The target is the energy transducer TonB from Desulfonema ishimotonii.

Target sequence: MVEAPPSPLESIPSEFGVGDVDQVPEIVKKVEPMYPYRARRRNIHGEVVVRFLVSAAGHVERPSIVEARPGGVFEKSVLQAVRRWRFKPGYFKGKPVPTWVVLPIRFNLNG

Starting antibody Fv, numbered sequentially along each chain: VH: QVQLTESGPGLVAPSQSLSITCTVSGFSLSDYGVHWVRQPPGKGLEWLVVIYLNGSTYYNSALKSRLSISKDNSKSQVFLKMNSLQTDDTAMYYCARIILDHYWGQGTTLTVSS VL: DIELTQSPATLSVTPGDSVSLSCRASQSGIKFRHWYQQKSHESPRLLIKYIKELESGIPSRFSGSGSGTDFTLSINSVETEDFGMYFCQQFQLAYVTFGGGTKLEIK

Co-folded model of the target and the binder:
Amino acid sequence: MVEAPPSPLESIPSEFGVGDVDQVPEIVKKVEPMYPYRARRRNIHGEVVVRFLVSAAGHVERPSIVEARPGGVFEKSVLQAVRRWRFKPGYFKGKPVPTWVVLPIRFNLNG
Amino acid sequence: QVQLTESGPGLVAPSQSLSITCTVSGFSLSDYGVHWVRQPPGKGLEWLVVIYLNGSTYYNSALKSRLSISKDNSKSQVFLKMNSLQTDDTAMYYCARIILDHYWGQGTTLTVSS
Amino acid sequence: DIELTQSPATLSVTPGDSVSLSCRASQSGIKFRHWYQQKSHESPRLLIKYIKELESGIPSRFSGSGSGTDFTLSINSVETEDFGMYFCQQFQLAYVTFGGGTKLEIK
Repeated sequence: MVEAPPSPLESIPSEFGVGDVDQVPEIVKKVEPMYPYRARRRNIHGEVVVRFLVSAAGHVERPSIVEARPGGVFEKSVLQAVRRWRFKPGYFKGKPVPTWVVLPIRFNLNG
Repeated sequence: QVQLTESGPGLVAPSQSLSITCTVSGFSLSDYGVHWVRQPPGKGLEWLVVIYLNGSTYYNSALKSRLSISKDNSKSQVFLKMNSLQTDDTAMYYCARIILDHYWGQGTTLTVSS
Repeated sequence: DIELTQSPATLSVTPGDSVSLSCRASQSGIKFRHWYQQKSHESPRLLIKYIKELESGIPSRFSGSGSGTDFTLSINSVETEDFGMYFCQQFQLAYVTFGGGTKLEIK
């Protein structure tokens, strides 16, 4: 017996870039990343660029760090925070679609 | 000390392809993204493309069909290729770290002329 | 998509004048905004980062302000070394955008 054909959901195009969508994702709920304790004590500031997929339901999936300054300080805090963010999804031809975004996040105590 | 240095062919005929190399020192391509930006003579800056530390790439949508970017971390080199050159591709081409930092190469001039 | 509109395209002034250069984004959103100076035959030089933060080594006569879609670079008492091109820059959603530039030239 041959395998059943894939469900209609499996044949849908999986992922879009922001340049490929008609409407880009928009943040709806933003959770501030925790300032790492050691960095706060040492007055260390920094920036992180994170990449993640905004699902068609507006959830963050598969976050990864694409740049950090300094390295090894803020990345974990960013990854933990962005998983709790919520978005209006990206849209292509009126339909919500999974969309990759890249965002910088800044850690600055003087503020 | 962070340095970025562009090298390219200088003069290219229309319809040909451009290959430009950015050689970096003072940092690792496994830690930082590198951007390409061009500037036609007497005109403004136009962002072209980025390659991030994890290999993901993002292209200026108007030029995406003609551009490709790649890198070799072990050689500390980033490569820009542009196909189907026309005379209005004549510009200074810079590689840079410009989102979190402000390091620019000195640029390399490309002239597209018959 | 995001566009940055700089105005004016050219600003002719006498040294000692105070001036403002405008940059307007076509959309609001999460964004990082910087100002660059570029003198003839040089690479761009960062002046202001994150809308209003003066970069180290930049004279205090430069300042930045703005919110939402409107951003301004101000130069209090222009000096002769300030003539050149000025660009605003934005990063949003993987893309970098530069404004078209403002040329600051001697009257």

All structures here, and the effects of every edit, come from computational prediction rather than measurement.

The first candidate combines heavy Y58L and heavy D101E, and its predicted binding strength seems level with that of the parent, the best design so far. In CDR-H2, heavy Y58 hydrogen-bonds to target R51 and rests on V102, whereas leucine makes no steady contact. In CDR-H3, the longer heavy E101 exchanges a salt bridge with target R69 for a backbone hydrogen bond with E67. The pose also shifts, so gains may offset losses. Neither edit is kept.

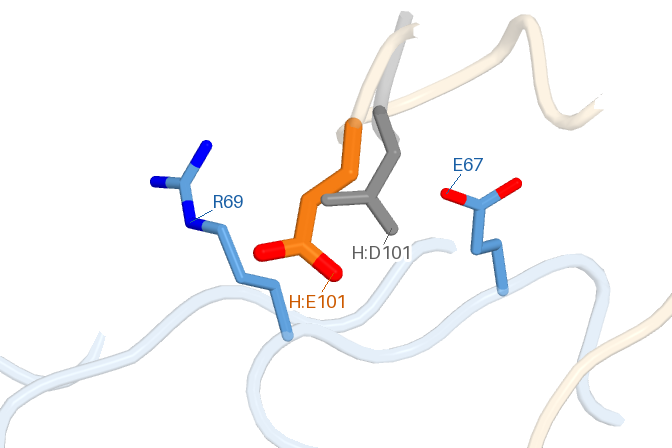
Heavy D101E beside target E67 and R69, with the old binder laid onto the new pose, the old side chain gray, the new one orange and target residues blue. The close-ups each come from a single predicted structure, whose polar contacts are dashed; the description keeps to bonds found in a majority of the models.

Under light F91Q, predicted affinity falls sharply, and the parent stays. The CDR-L3 phenylalanine lies against target V102 and P104, a nonpolar patch that a polar, flexible glutamine probably covers poorly. The candidate has no reliable pose, so its new contacts cannot be read.

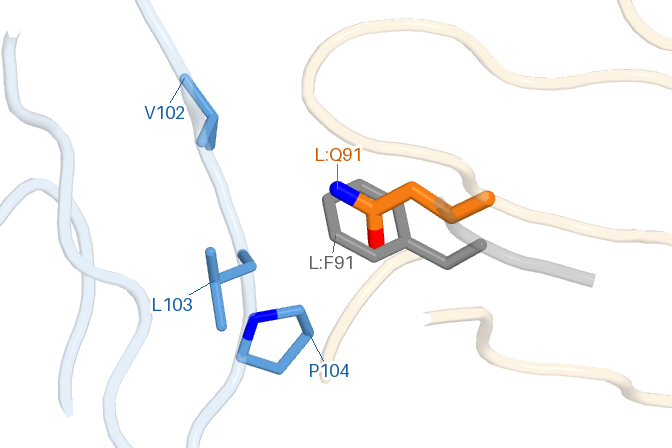
Light F91Q with target V102, L103 and P104.

With light F32M and light F91Y together, affinity probably stays level, and neither is adopted. In CDR-L1, methionine keeps the phenylalanine's contact with target P104 but loses R106. Light Y91 still presses on target P104 and now hydrogen-bonds to the V102 backbone. Retaining an aromatic ring may be why this pair is tolerated where glutamine is not.

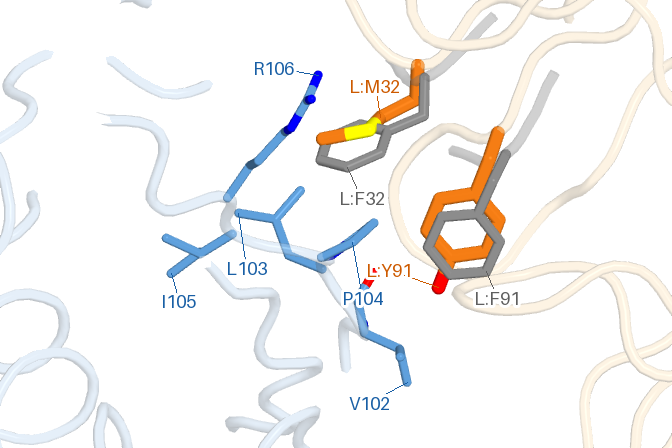
Light F91Y and light F32M with target V102 through R106.

Carrying light F32Y, the antibody is predicted to bind worse than the parent, and the edit is dropped. The original ring sits against target P104 and R106. Tyrosine adds only a hydroxyl, and without a trustworthy pose the contacts offer no explanation.

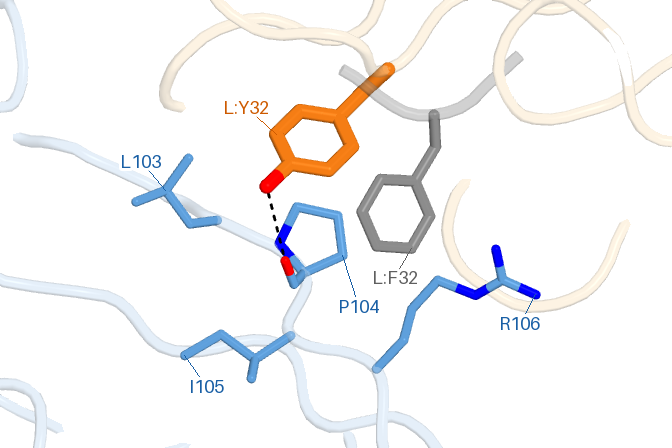
Light F32Y with target L103 through R106.

For modelled binding, heavy D101E alone is inconsequential, and the parent stands. Aspartate forms a salt bridge with target R69 but also sits near the like-charged E67. Glutamate gives up both while still touching R69, so the lost attraction and relieved repulsion may cancel.

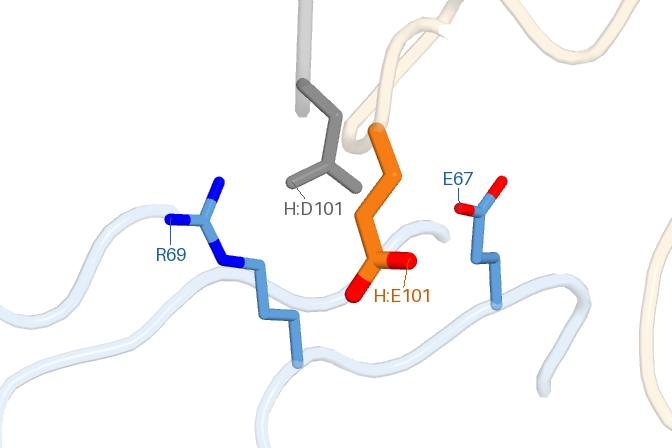
Heavy D101E with target E67 and R69.

The complex bearing heavy N54K and light Y50V is likely looser than the parent's, so both are discarded. Heavy N54, in CDR-H2, only grazes target R51, S64 and V66. Light Y50, in CDR-L2, hydrogen-bonds to target E47 and lies against R106. Valine lacks both hydroxyl and ring, while lysine could repel target R51, but no dependable pose emerges and the two effects cannot be separated.

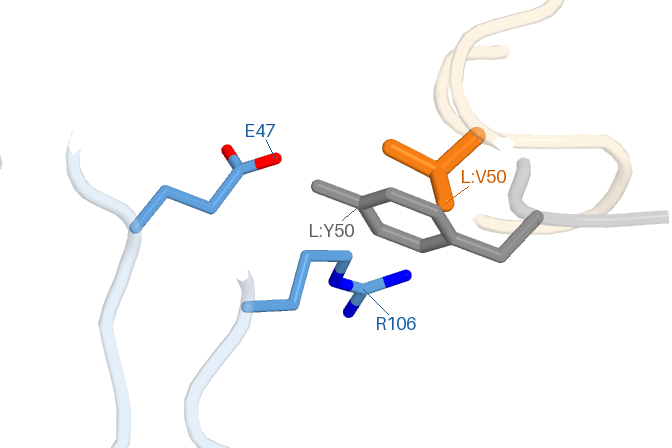
Light Y50V with target E47 and R106.

Predicted binding strength with light Y50G seems lower than the parent's, and tyrosine stays. The pose is again uncertain, but glycine has no side chain to offer target E47 or R106. This single edit suggests that losing the tyrosine could also account for the previous result.

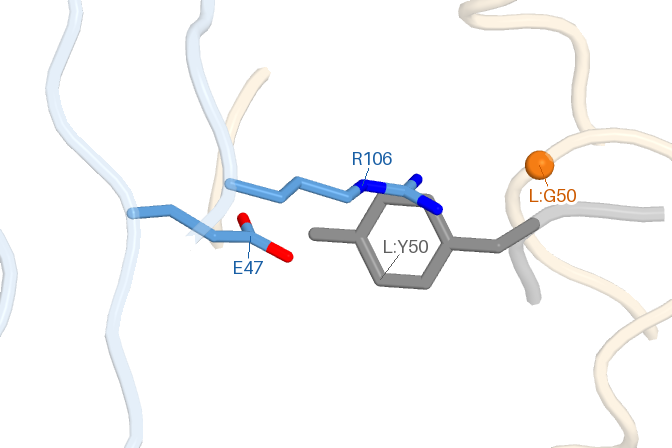
Light Y50G with target E47 and R106.

Under heavy Y58F, computed affinity moves upward, and this candidate becomes the parent. Removing the hydroxyl sacrifices the hydrogen bond to target R51, yet the ring now packs against R51 and W100 as well as V102. That bond looks dispensable, as the earlier leucine suggested, and the broader nonpolar contact may explain the gain.

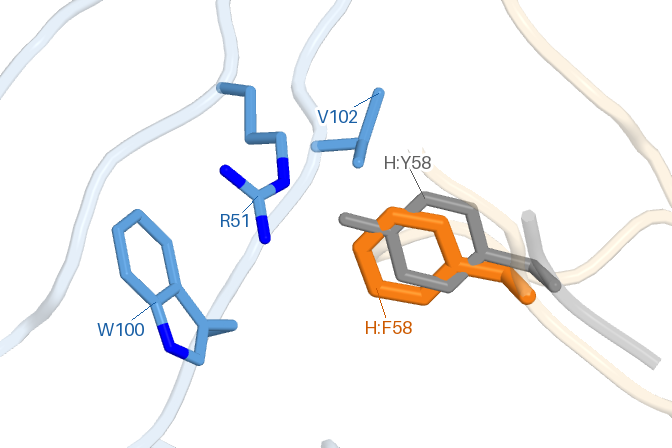
Heavy Y58F with target R51, W100 and V102.

With heavy G33K and heavy F58V, affinity probably sinks far below the parent's, and neither is kept. Heavy G33, in CDR-H1, just brushes target E67. Lysine would complement that charge but may not fit in a glycine's space, while valine removes the ring from target R51, W100 and V102. No convincing pose forms, and neither edit can be blamed alone.

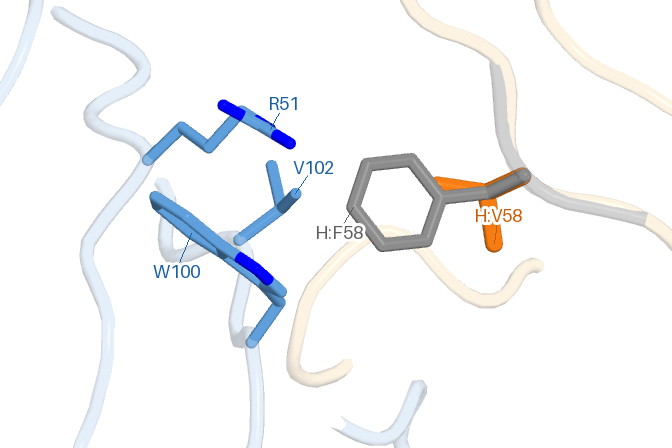
Heavy F58V with target R51, W100 and V102, the variant laid onto the earlier design's pose.

Carrying light Q92F, the antibody is expected to bind better, making this the new parent. Neither glutamine nor phenylalanine at this CDR-L3 position touches the target steadily here, so contacts do not explain the improvement. An effect on the loop's shape is possible.

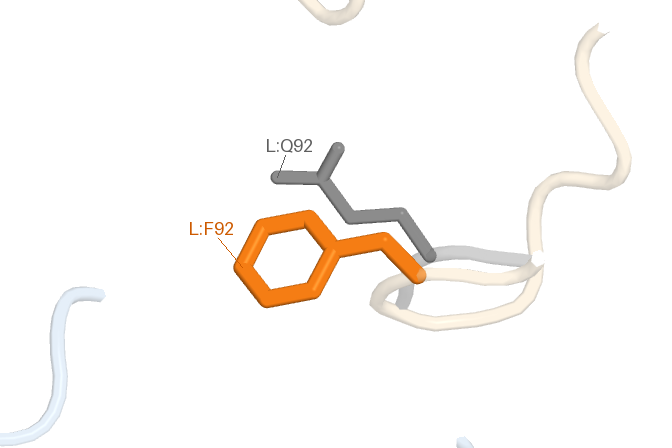
Light Q92F, with no target residue close enough to be drawn.

For predicted binding, heavy Y52I with light F91V is very harmful, and the parent is retained. Heavy Y52, in CDR-H2, covers target V66 and V102, while light F91 spans target V102, L103 and P104. Smaller branched side chains remain hydrophobic but may leave gaps around target V102. The pose is unresolved, and either edit or both could be responsible.

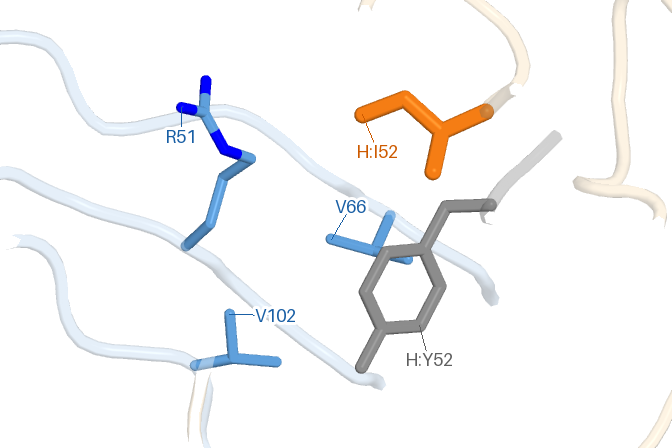
Heavy Y52I with target R51, V66 and V102.

The complex bearing light F32Y, tried again on the current parent, is likely tighter, and the edit is adopted. The ring stays on target P104, gives up R106 and hydrogen-bonds to E47 through its new hydroxyl. Light L93 also gains a backbone hydrogen bond with target V102. The same edit scored a predicted loss before heavy Y58F and light Q92F were present, so its value apparently depends on the surrounding sequence, perhaps through how the ring is positioned.

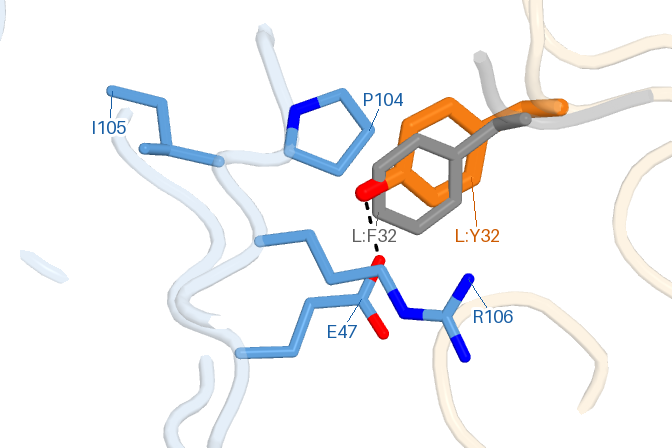
Light F32Y with target E47, P104, I105 and R106.

Modelled binding strength with light A94W seems far lower, so alanine stays. This small CDR-L3 residue nestles against target V102. Tryptophan keeps that contact and reaches target G17 and V18, while heavy S56 gains a hydrogen bond to target R51. Such additions do not explain the loss, though the bulky ring may strain a close fit.

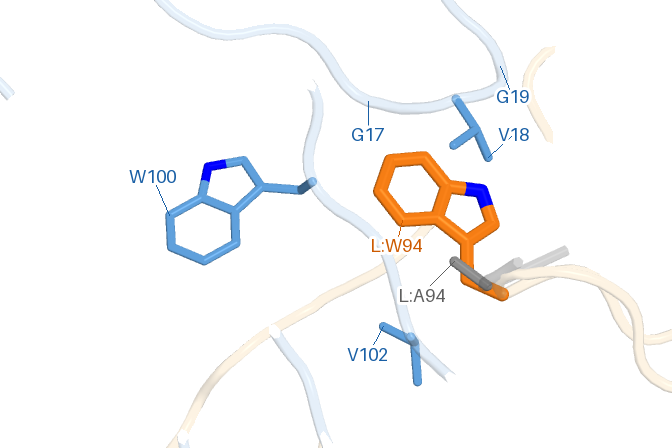
Light A94W with target G17, V18, G19, W100 and V102.

Under heavy L53R and heavy L100I, predicted affinity rises, and both are carried forward. In CDR-H2, arginine keeps leucine's contact with target V66, extends onto I65 and hydrogen-bonds to its backbone. In CDR-H3, isoleucine touches the same target residues as leucine (E47, V49, E67, A68 and R69) but loses a backbone hydrogen bond with R69. Longer reach or a better-fitting shape could each help, and neither edit is tested alone.

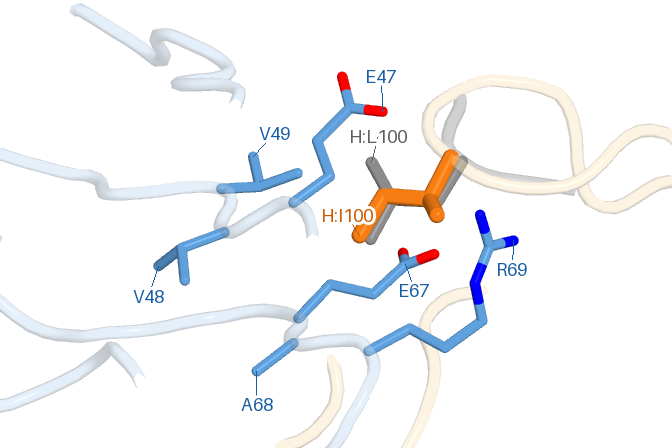
Heavy L100I with target E47, V48, V49, E67, A68 and R69.

With heavy D31S, affinity probably matches the parent's, and the edit is not kept. Both CDR-H1 side chains merely skim target V66 and E67, so removing the negative charge seems to matter little.

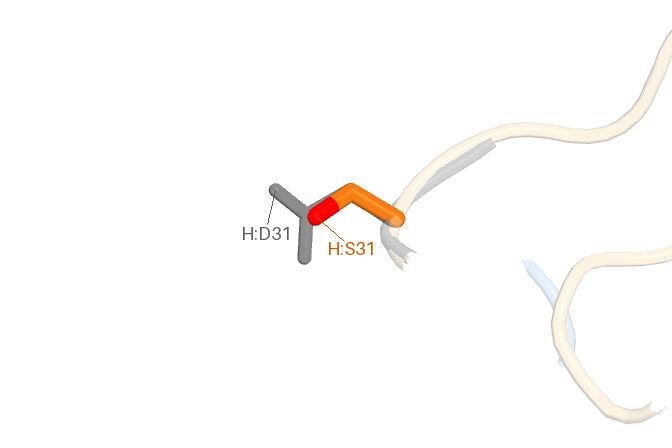
Heavy D31S, with no target residue close enough to be drawn.

The best design carries heavy L53R, Y58F and L100I with light F32Y and Q92F. It has a confidently modelled interface and is predicted to bind far better than the starting antibody.

Final sequence: VH: QVQLTESGPGLVAPSQSLSITCTVSGFSLSDYGVHWVRQPPGKGLEWLVVIYRNGSTFYNSALKSRLSISKDNSKSQVFLKMNSLQTDDTAMYYCARIIIDHYWGQGTTLTVSS VL: DIELTQSPATLSVTPGDSVSLSCRASQSGIKYRHWYQQKSHESPRLLIKYIKELESGIPSRFSGSGSGTDFTLSINSVETEDFGMYFCQQFFLAYVTFGGGTKLEIK

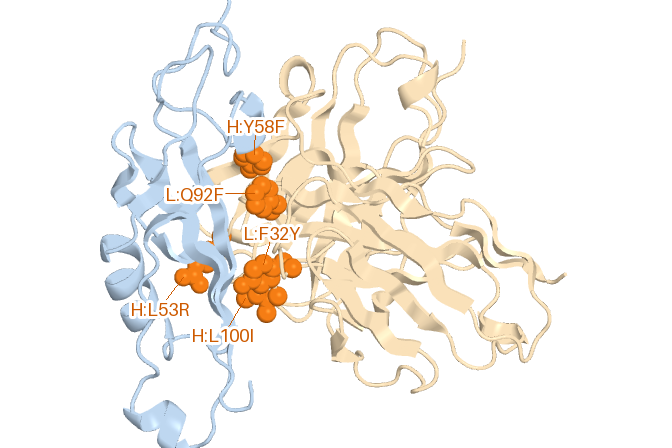
The whole final complex, with the target pale blue, the binder pale orange and side chains that differ from the start as orange spheres.

Some contacts differ in this final model. Heavy F58 rests on target G17 and V18, light F92 reaches target V24, and light Y32 hydrogen-bonds to the backbone of target P104. In the framework, heavy S61 hydrogen-bonds to the backbone of target G19, and heavy K64 forms a salt bridge with target D20.

Against this target, the predictions favor aromatic cover of its V102 to R106 strand. That means a ring at light 91, tyrosine at light 50 to meet target E47 and R106, and tyrosine at light 32 once heavy F58 and light F92 are in place. A small light 94 suits the close backbone pairing with target V102. Around target V49 and I65 to R69, the favored design keeps heavy Y52 and pairs a long hydrogen-bond donor at heavy 53 with a branched hydrophobic residue at heavy 100. Heavy 31 tolerates serine, and heavy 101 accepts either acid.

The predictions disfavor glutamine at light 91, glycine at light 50 and tryptophan at light 94. They also warn against heavy G33K with heavy F58V, heavy Y52I with light F91V, and heavy N54K with light Y50V, each of which trades away at least one aromatic ring.